Side-chain edits in a minibinder against the phage tail terminator protein of Pasteurella multocida

The target, a phage tail terminator protein, had the sequence: MLIHNQIRKEVIALIEERLPEVKGLHNGRVFFTDPKMQLPALSVYIEGAECEPVSIGHTHWESRLVIAIYIPFYSSEEKLDLLIEKIHNIISKHTYKNIDQVSPGYSFEYEYDFDNHVWLSGTLTYSIEYDFKEY

The starting design, a helical minibinder of 68 residues, had the sequence: SDAEQHKKDEAELERILAILLDKDFHAKVIADAKSGDKDAIKLDEQLFERYRVLRRRRRAYRARLAAQ

Modelled complex:
Amino acid sequence: MLIHNQIRKEVIALIEERLPEVKGLHNGRVFFTDPKMQLPALSVYIEGAECEPVSIGHTHWESRLVIAIYIPFYSSEEKLDLLIEKIHNIISKHTYKNIDQVSPGYSFEYEYDFDNHVWLSGTLTYSIEYDFKEY
Amino acid sequence: SDAEQHKKDEAELERILAILLDKDFHAKVIADAKSGDKDAIKLDEQLFERYRVLRRRRRAYRARLAAQ
Repeated sequence: MLIHNQIRKEVIALIEERLPEVKGLHNGRVFFTDPKMQLPALSVYIEGAECEPVSIGHTHWESRLVIAIYIPFYSSEEKLDLLIEKIHNIISKHTYKNIDQVSPGYSFEYEYDFDNHVWLSGTLTYSIEYDFKEY
Repeated sequence: SDAEQHKKDEAELERILAILLDKDFHAKVIADAKSGDKDAIKLDEQLFERYRVLRRRRRAYRARLAAQ
């Protein structure tokens, strides 16, 4: 949906401005073709989007905004944690154009690329709310 | 009283929902708004604003009850 692309673009622009040490910024899920040139990488995507009508031409949405940061597989969780802390501070303190509310509660998960040993990731998930106008 | 106002608000929300579920009216308002009909846009924005106010009041009322 167009509003979801606008939200992802806003988050990416914010990260690009505030966290220049991230080499790869991906609008949507990431697929690594050359990890040495692409890491550290960050992916922004939306999951579980649901809506309800709030007028004839407006819908109100709730979804999960997912921010995943990827570093080389054999790096440390300590290095990942430093990046995650910076990302969380940026995301949680910003006033958004395209998001009405970012909930104060969030979740976090480590993930290892055990199949290919390319990346180690940390994933932040925020509940977000926003409106969409059809016309 | 809070409870009396909440009952009135819920009745108004129910009337607004009935408007939103009328498929022929819904389709006409959207088509007119897309073509730039200012009366259709005004109607939809008024429904949107009113629905937001009523939902905010419902949320506040439920929060006060949960705190008791």

The site centred on a target loop running from Val54 to Gly57, flanked by the strand residues Pro53, His58 and His60, and included the end of the target chain from Asp131 to Tyr135. The binder surrounded the loop's Ile56 with mostly nonpolar side chains from all three of its helices, while its third helix also supplied hydrogen bonds and salt bridges. All structures and effects described here were computed, not measured by experiment. Each variant was made from the best design so far, termed the template, and compared with it.

The first variant was Ile19→Val + Phe48→His + Arg55→Lys. Binder Ile19 had no stable contact, whereas on the third helix Phe48 lay against target Val54, His58 and Asp131, and Arg55 met target Glu52 and His60. With these edits in place, predicted binding fell, and the binder could not be placed reliably. The loss of the phenyl ring was a plausible cause, although the edits were not separated.

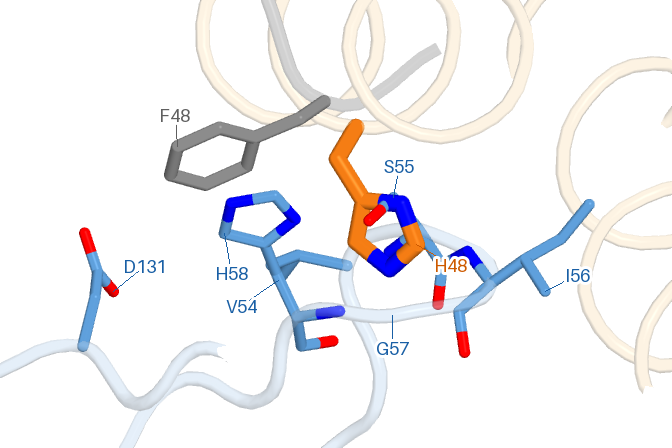
Phe48→His is overlaid on the template's pose near target Val54, His58 and Asp131, with the old side chain gray, the new one orange and target residues blue. Here and below, any dashes link polar atoms that lie close in one sampled model; a bond that most other predictions lack is treated as absent in the text.

Phe48→Ser changed only the ring that covered target Val54, His58 and Asp131. For this edit, modelled binding got worse, and no dependable arrangement emerged. Serine is small and polar, and probably left that surface uncovered.

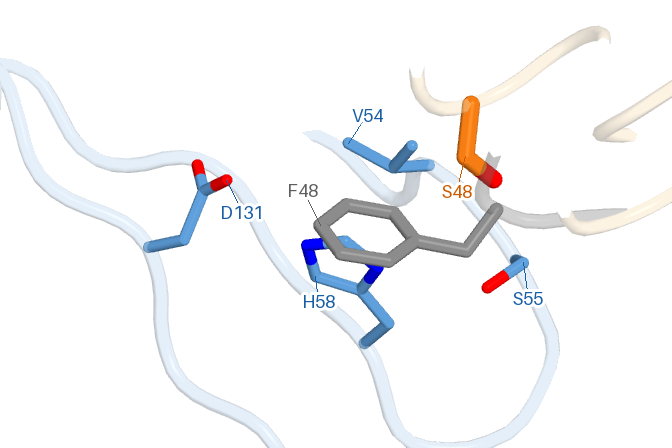
Phe48→Ser is shown with target Val54, Ser55, His58 and Asp131.

Phe48→Arg + Tyr51→Ala replaced both aromatic residues resting on target Val54. When the pair was applied, contact with the target was predicted to weaken, and the bound geometry became uncertain. A flexible cation and a methyl group presumably made poorer partners for valine than two rings.

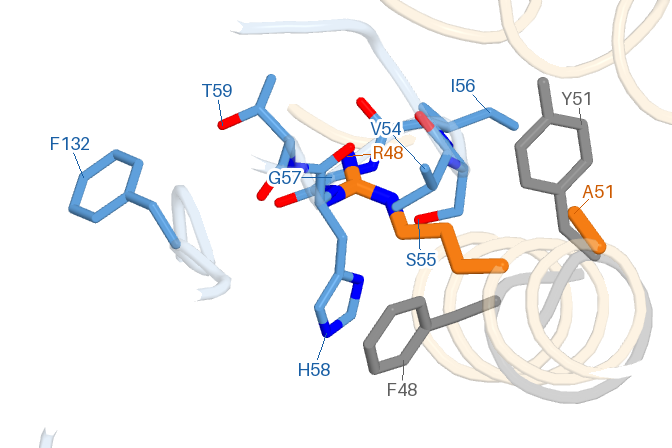
Phe48→Arg + Tyr51→Ala is overlaid on the template's pose near target Val54 to Thr59.

Ala27→Asp added a charge on the second helix, at a position with no persistent target contact. With the aspartate in place, predicted binding rose, and this variant became the template. Asp27 likewise made no lasting contact, but neighbouring binder His26 gained a hydrogen bond to target Glu134, suggesting an indirect benefit.

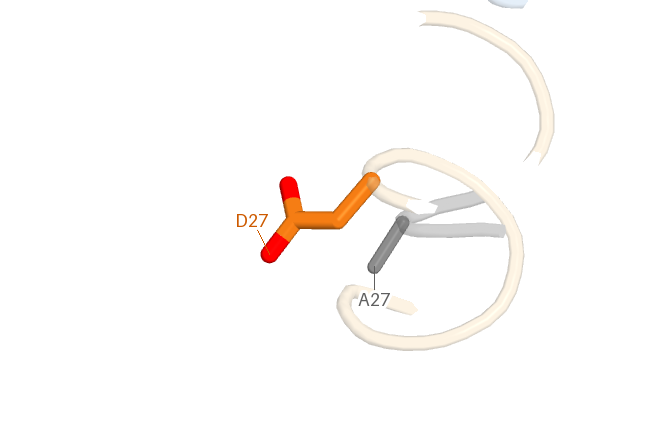
Ala27→Asp is shown, with no target residue near enough to be drawn.

Leu47→Ser + Tyr51→Gln altered the third helix, where Leu47 touched target Ser55 and Ile56, and Tyr51 touched target Val54 and hydrogen-bonded to Glu52. In this case, computed binding got worse, and the new contacts could not be assigned. Both replacements were smaller and more polar, which probably reduced the nonpolar cover over the loop.

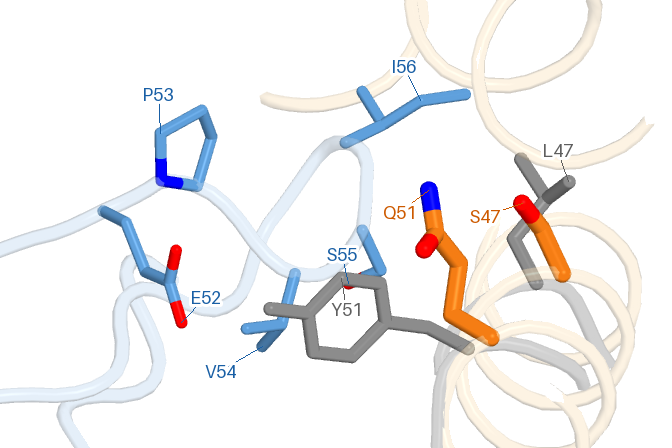
Leu47→Ser + Tyr51→Gln is overlaid on the template's pose beside target Glu52 to Ile56.

The next variant was Lys34→Leu + Glu45→Met + Phe48→Tyr. Binder Lys34 rested on target Tyr135, Glu45 grazed target His58, Lys133 and Tyr135, and Phe48 occupied its usual patch. When these edits were applied, the interaction was expected to weaken greatly, and no credible pose remained. The tyrosine hydroxyl may have been hard to accommodate, but either change near target Tyr135 could also have been responsible.

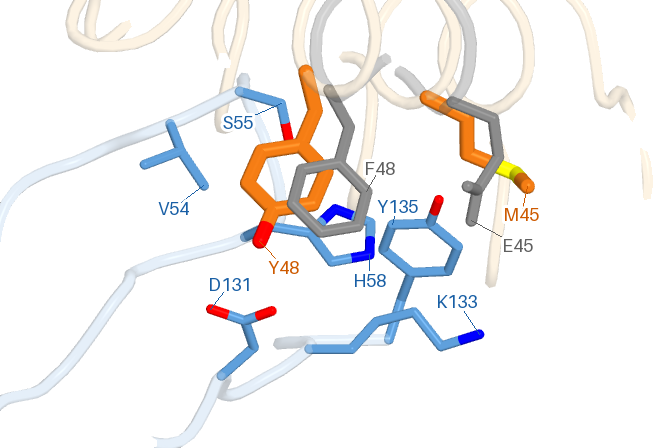
Glu45→Met + Phe48→Tyr is overlaid on the template's pose near target Val54, His58, Lys133 and Tyr135.

Leu21→Gln + Arg56→Asn + Ala63→Arg changed three binder positions that lacked regular contact with the target. With them in place, predicted binding rose, and all three entered the template. None of the new side chains engaged the target. Elsewhere, binder Tyr51 gained packing and a hydrogen bond with target His60, binder Asp44 shifted its packing from target Ile56 to Gly57, and binder His26 and Ile30 lost target Glu134. A small adjustment of the interface may have helped, but no single edit could be credited.

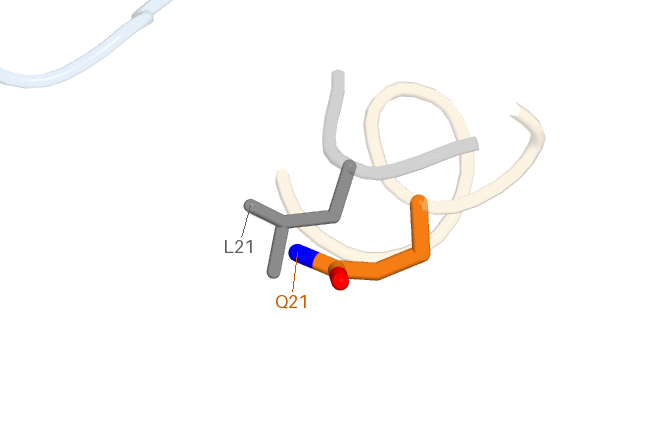
Leu21→Gln is shown with the old binder overlaid on the new pose and no target residue within drawing range.

Tyr51→Glu + Arg55→Lys replaced two hydrogen-bond partners of target His60; binder Arg55 by then also formed salt bridges with target Asp100 and Asp131. For this pair, modelled binding got much worse, and the binder's position was unresolved. Glutamate may have been unwelcome near those acidic groups, while lysine kept the charge of arginine without its broad, hydrogen-bonding guanidinium group.

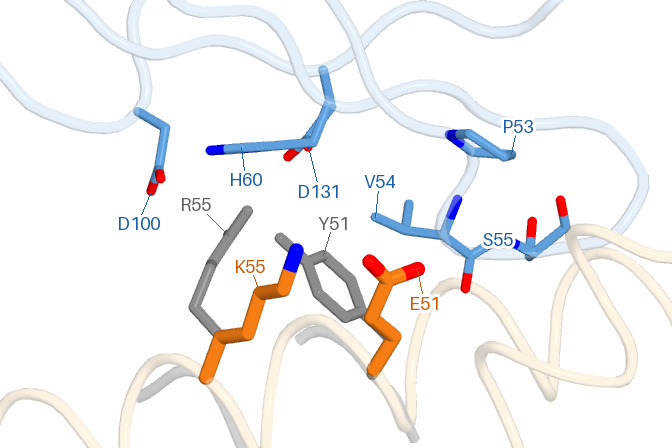
Tyr51→Glu + Arg55→Lys is overlaid on the template's pose near target Val54, His60, Asp100 and Asp131.

Asp44→Tyr + Arg55→Lys combined the same arginine edit with one at binder Asp44, which hydrogen-bonded to target Ser55, His58 and Tyr135 and to the backbone of Ile56 and Gly57. When both were applied, contact was predicted to weaken sharply, with no trustworthy model of the complex. A bulky ring seemed unlikely to reproduce the bonds of a compact carboxylate, though the lysine may have contributed.

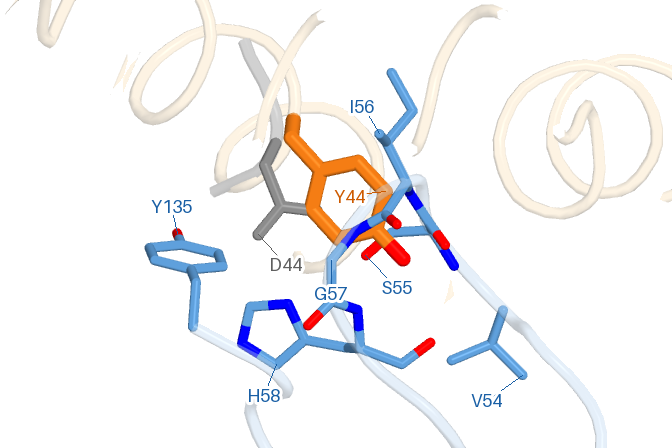
Asp44→Tyr is overlaid on the template's pose among target Val54 to His58 and Tyr135.

Asp44→Tyr + Glu45→Phe removed that aspartate along with the adjacent glutamate, which paired with target Lys133 and hydrogen-bonded to Tyr135. With the two rings in place, computed binding fell steeply, and the pose was again uncertain. Crowding and the loss of polar bonds were both likely explanations.

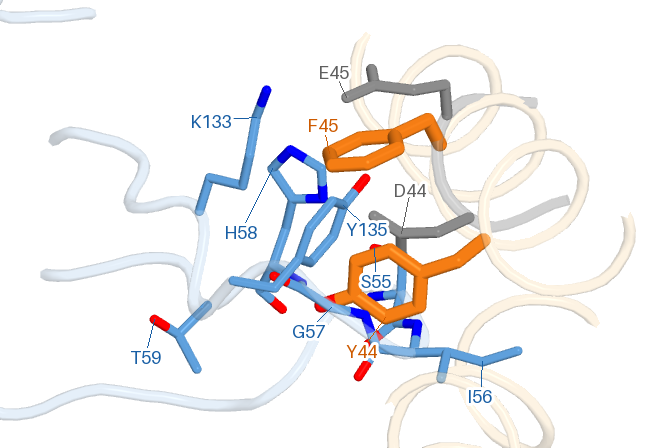
Asp44→Tyr + Glu45→Phe is overlaid on the template's pose near target Ser55, His58, Lys133 and Tyr135.

Lys34→Tyr + Glu45→Lys changed two binder residues touching target Tyr135, the second also bridging to target Lys133. Here, predicted binding got much worse, and no reliable contacts could be identified. Charge reversal beside target Lys133 could have caused repulsion, but its effect was not isolated from that of the tyrosine.

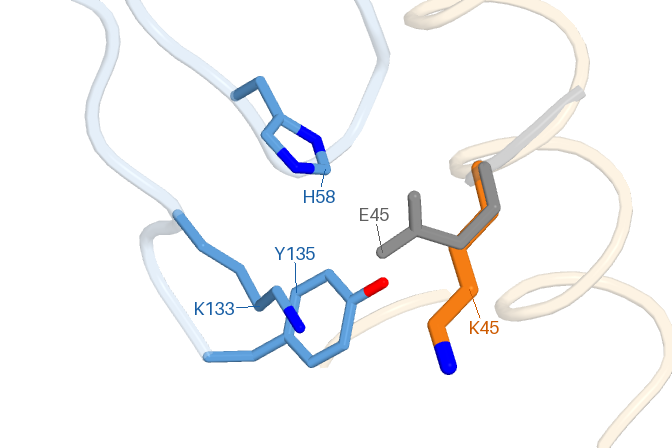
Glu45→Lys is overlaid on the template's pose near target His58, Lys133 and Tyr135.

His26→Arg + Ile30→Leu edited two second-helix residues lying against target Ile56, with the histidine also bonded to its backbone. When these edits were applied, contact was predicted to strengthen greatly, and the variant became the template. Arg26 still lay against target Ile56 but lacked the hydrogen bond, Leu30 met target Tyr135 instead, and binder Asp44 regained its packing against Ile56. A better fit around these two target side chains may have outweighed the lost bond, although each edit's share was unknown.

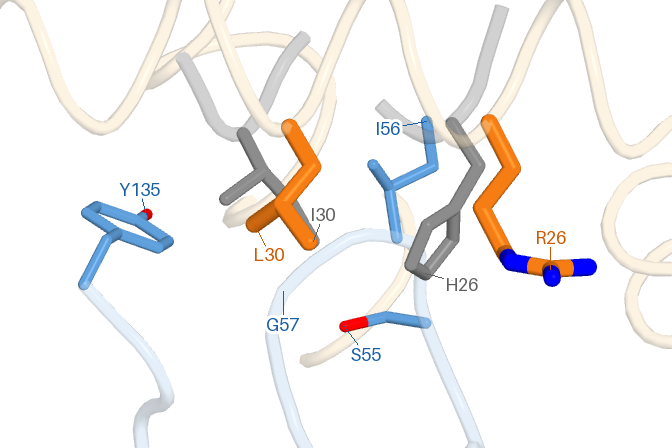
His26→Arg + Ile30→Leu is shown with target Ser55, Ile56, Gly57 and Tyr135.

Ala33→Leu + Asp44→Asn enlarged a residue touching target Tyr135 and neutralised the aspartate bonded to the loop. With both in place, modelled binding fell markedly, and the binder shifted. Leu33 still touched target Tyr135, while Asn44 kept bonds to target Ser55 and the Ile56 backbone but lost those to Gly57, His58 and Tyr135. The salt bridge from binder Glu45 to target Lys133 also disappeared. The thinner polar network probably mattered, perhaps together with the leucine's bulk.

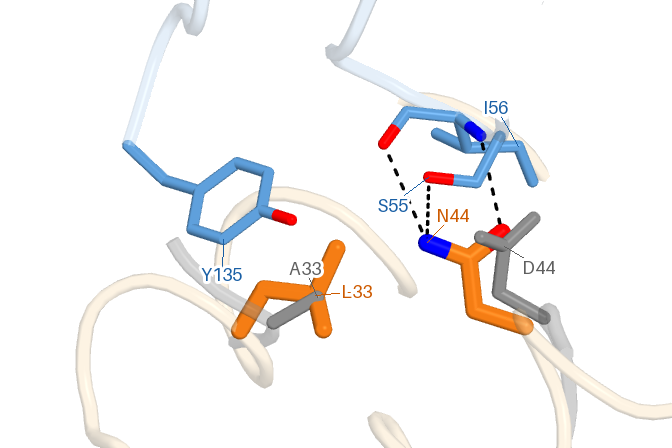
Ala33→Leu + Asp44→Asn is shown near target Ser55, Ile56 and Tyr135, with the old binder overlaid on the new pose.

Glu45→Asp shortened the acid that paired with target Lys133. For this edit, predicted binding stayed about where it was, and the template was retained. Asp45 only brushed target His58, Lys133 and Tyr135, which suggested that the salt bridge itself contributed little.

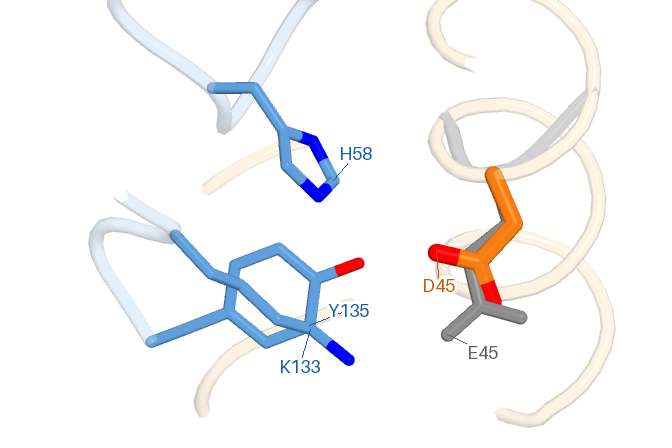
Glu45→Asp is shown with target His58, Lys133 and Tyr135.

Asp44→Asn was then made alone, amid the hydrogen bonds to the target's loop, His58 and Tyr135. When it was applied, the interaction was expected to weaken severely, and the binder had no well-defined placement. Since asparagine is nearly the size of aspartate, the result pointed to a need for the carboxylate, which is charged and accepts hydrogen bonds at both oxygens.

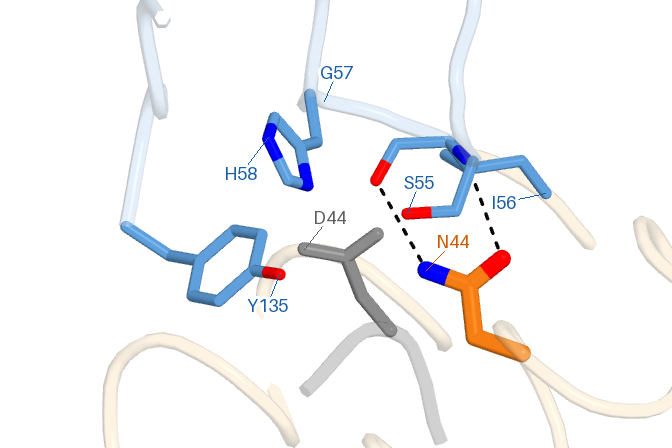
Asp44→Asn is shown with target Ser55 to His58 and Tyr135.

Phe48→Ser recurred on the newer template, where the ring still covered target Val54, His58 and Asp131. With serine in place, computed binding fell a long way. Ser48 touched and hydrogen-bonded to target His58 but reached neither of the other two, and binder Lys34 exchanged target Tyr135 for a salt bridge with Glu134. The new polar contacts apparently could not compensate for the lost packing.

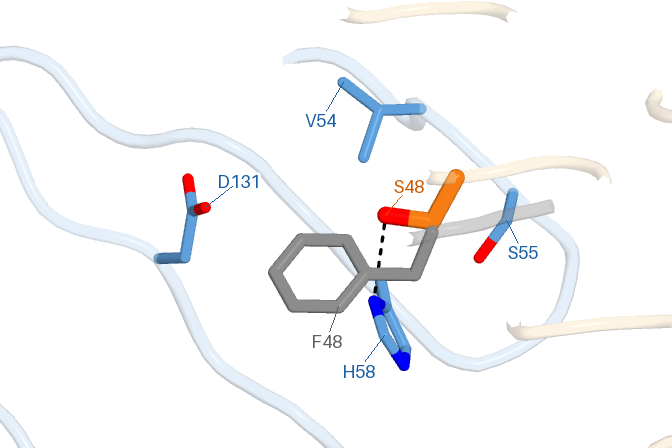
Phe48→Ser is shown beside target Val54, Ser55, His58 and Asp131.

Leu17→Tyr enlarged a first-helix residue that only grazed target Pro53. In this case, modelled binding stayed roughly the same, and the edit was not kept. Tyr17 made glancing contact with target Glu52, Pro53 and Val54, while binder Arg55 lost its hydrogen bond to target His60. The position seemed too peripheral for the ring to add much.

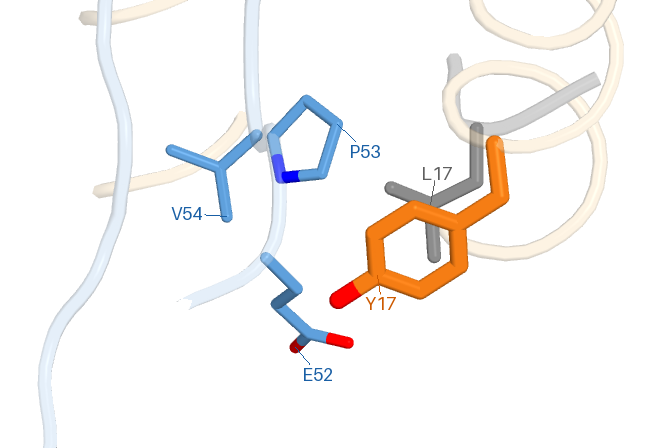
Leu17→Tyr is shown with target Glu52, Pro53 and Val54.

Arg26→Val + Phe48→Asn + Arg59→His spanned the interface. Binder Arg26 touched target Ile56, Phe48 covered its patch, and Arg59 formed salt bridges with target Asp100 and Glu129 and a hydrogen bond with Gln101. When the edits were applied, contact was predicted to weaken greatly. Val26 kept target Ile56, but Asn48 touched only target His58, and His59 had no lasting partner. The loss at binder position 48 resembled that with serine, and the missing salt bridges may have added to it.

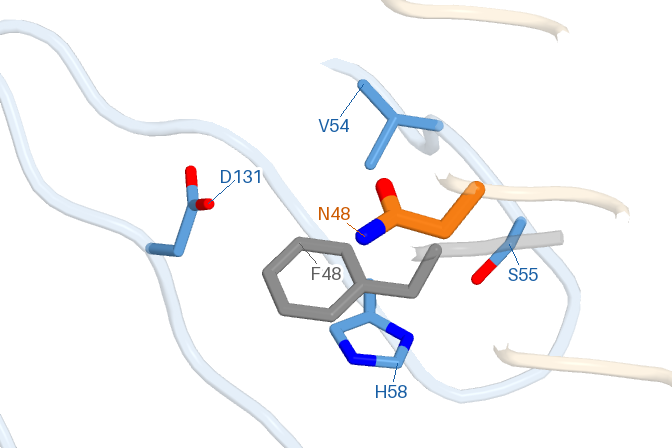
Phe48→Asn is shown with target Val54, Ser55, His58 and Asp131.

The best design overall carried Leu21→Gln + His26→Arg + Ala27→Asp + Ile30→Leu + Arg56→Asn + Ala63→Arg. Its interface was modelled with confidence, and its predicted binding was far better than that of the starting design. Its sequence was: SDAEQHKKDEAELERILAILQDKDFRDKVLADAKSGDKDAIKLDEQLFERYRVLRNRRRAYRRRLAAQ

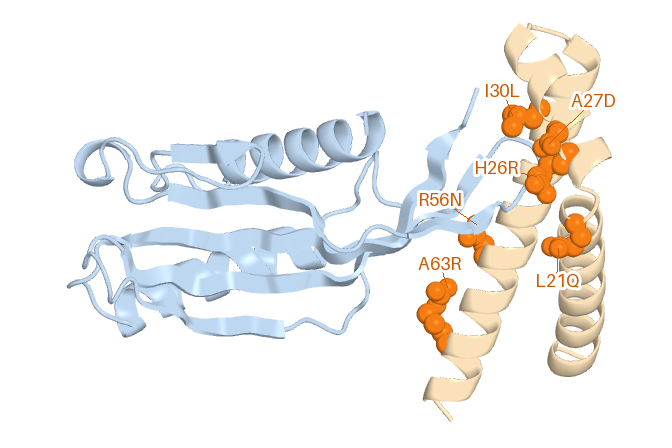
The final complex is shown with the target pale blue, the binder pale orange and the side chains that differ from the start as orange spheres.

The predictions most clearly favoured two binder residues: an aspartate at position 44, hydrogen-bonded to the target's loop, His58 and Tyr135, and a phenylalanine at position 48, covering target Val54, His58 and Asp131. Even asparagine was a poor substitute at the first, and every variant lacking the second fared worse, although only serine was tested alone. Around them, the favoured design enclosed target Ile56 with binder Leu20, Phe25, Arg26, Val29, Leu43 and Leu47, and target Tyr135 with binder Leu30, Ala33, Lys34 and Ile41, all of which offered nonpolar surface. Arg26 and Leu30 together gave the largest predicted gain.

On the less direct evidence of combined edits, the predictions also favoured keeping binder Tyr51 against target Val54, and binder Arg55 and Arg59 facing the acidic target residues Asp100, Glu129 and Asp131. Binder position 45 accepted either acid and position 17 tolerated a ring, while edits outside the contact surface could still help. The changes to avoid were those that removed the carboxylate at position 44, traded the large side chains over the loop for small or charged ones or, more tentatively, put a nonpolar or positive residue opposite target Lys133.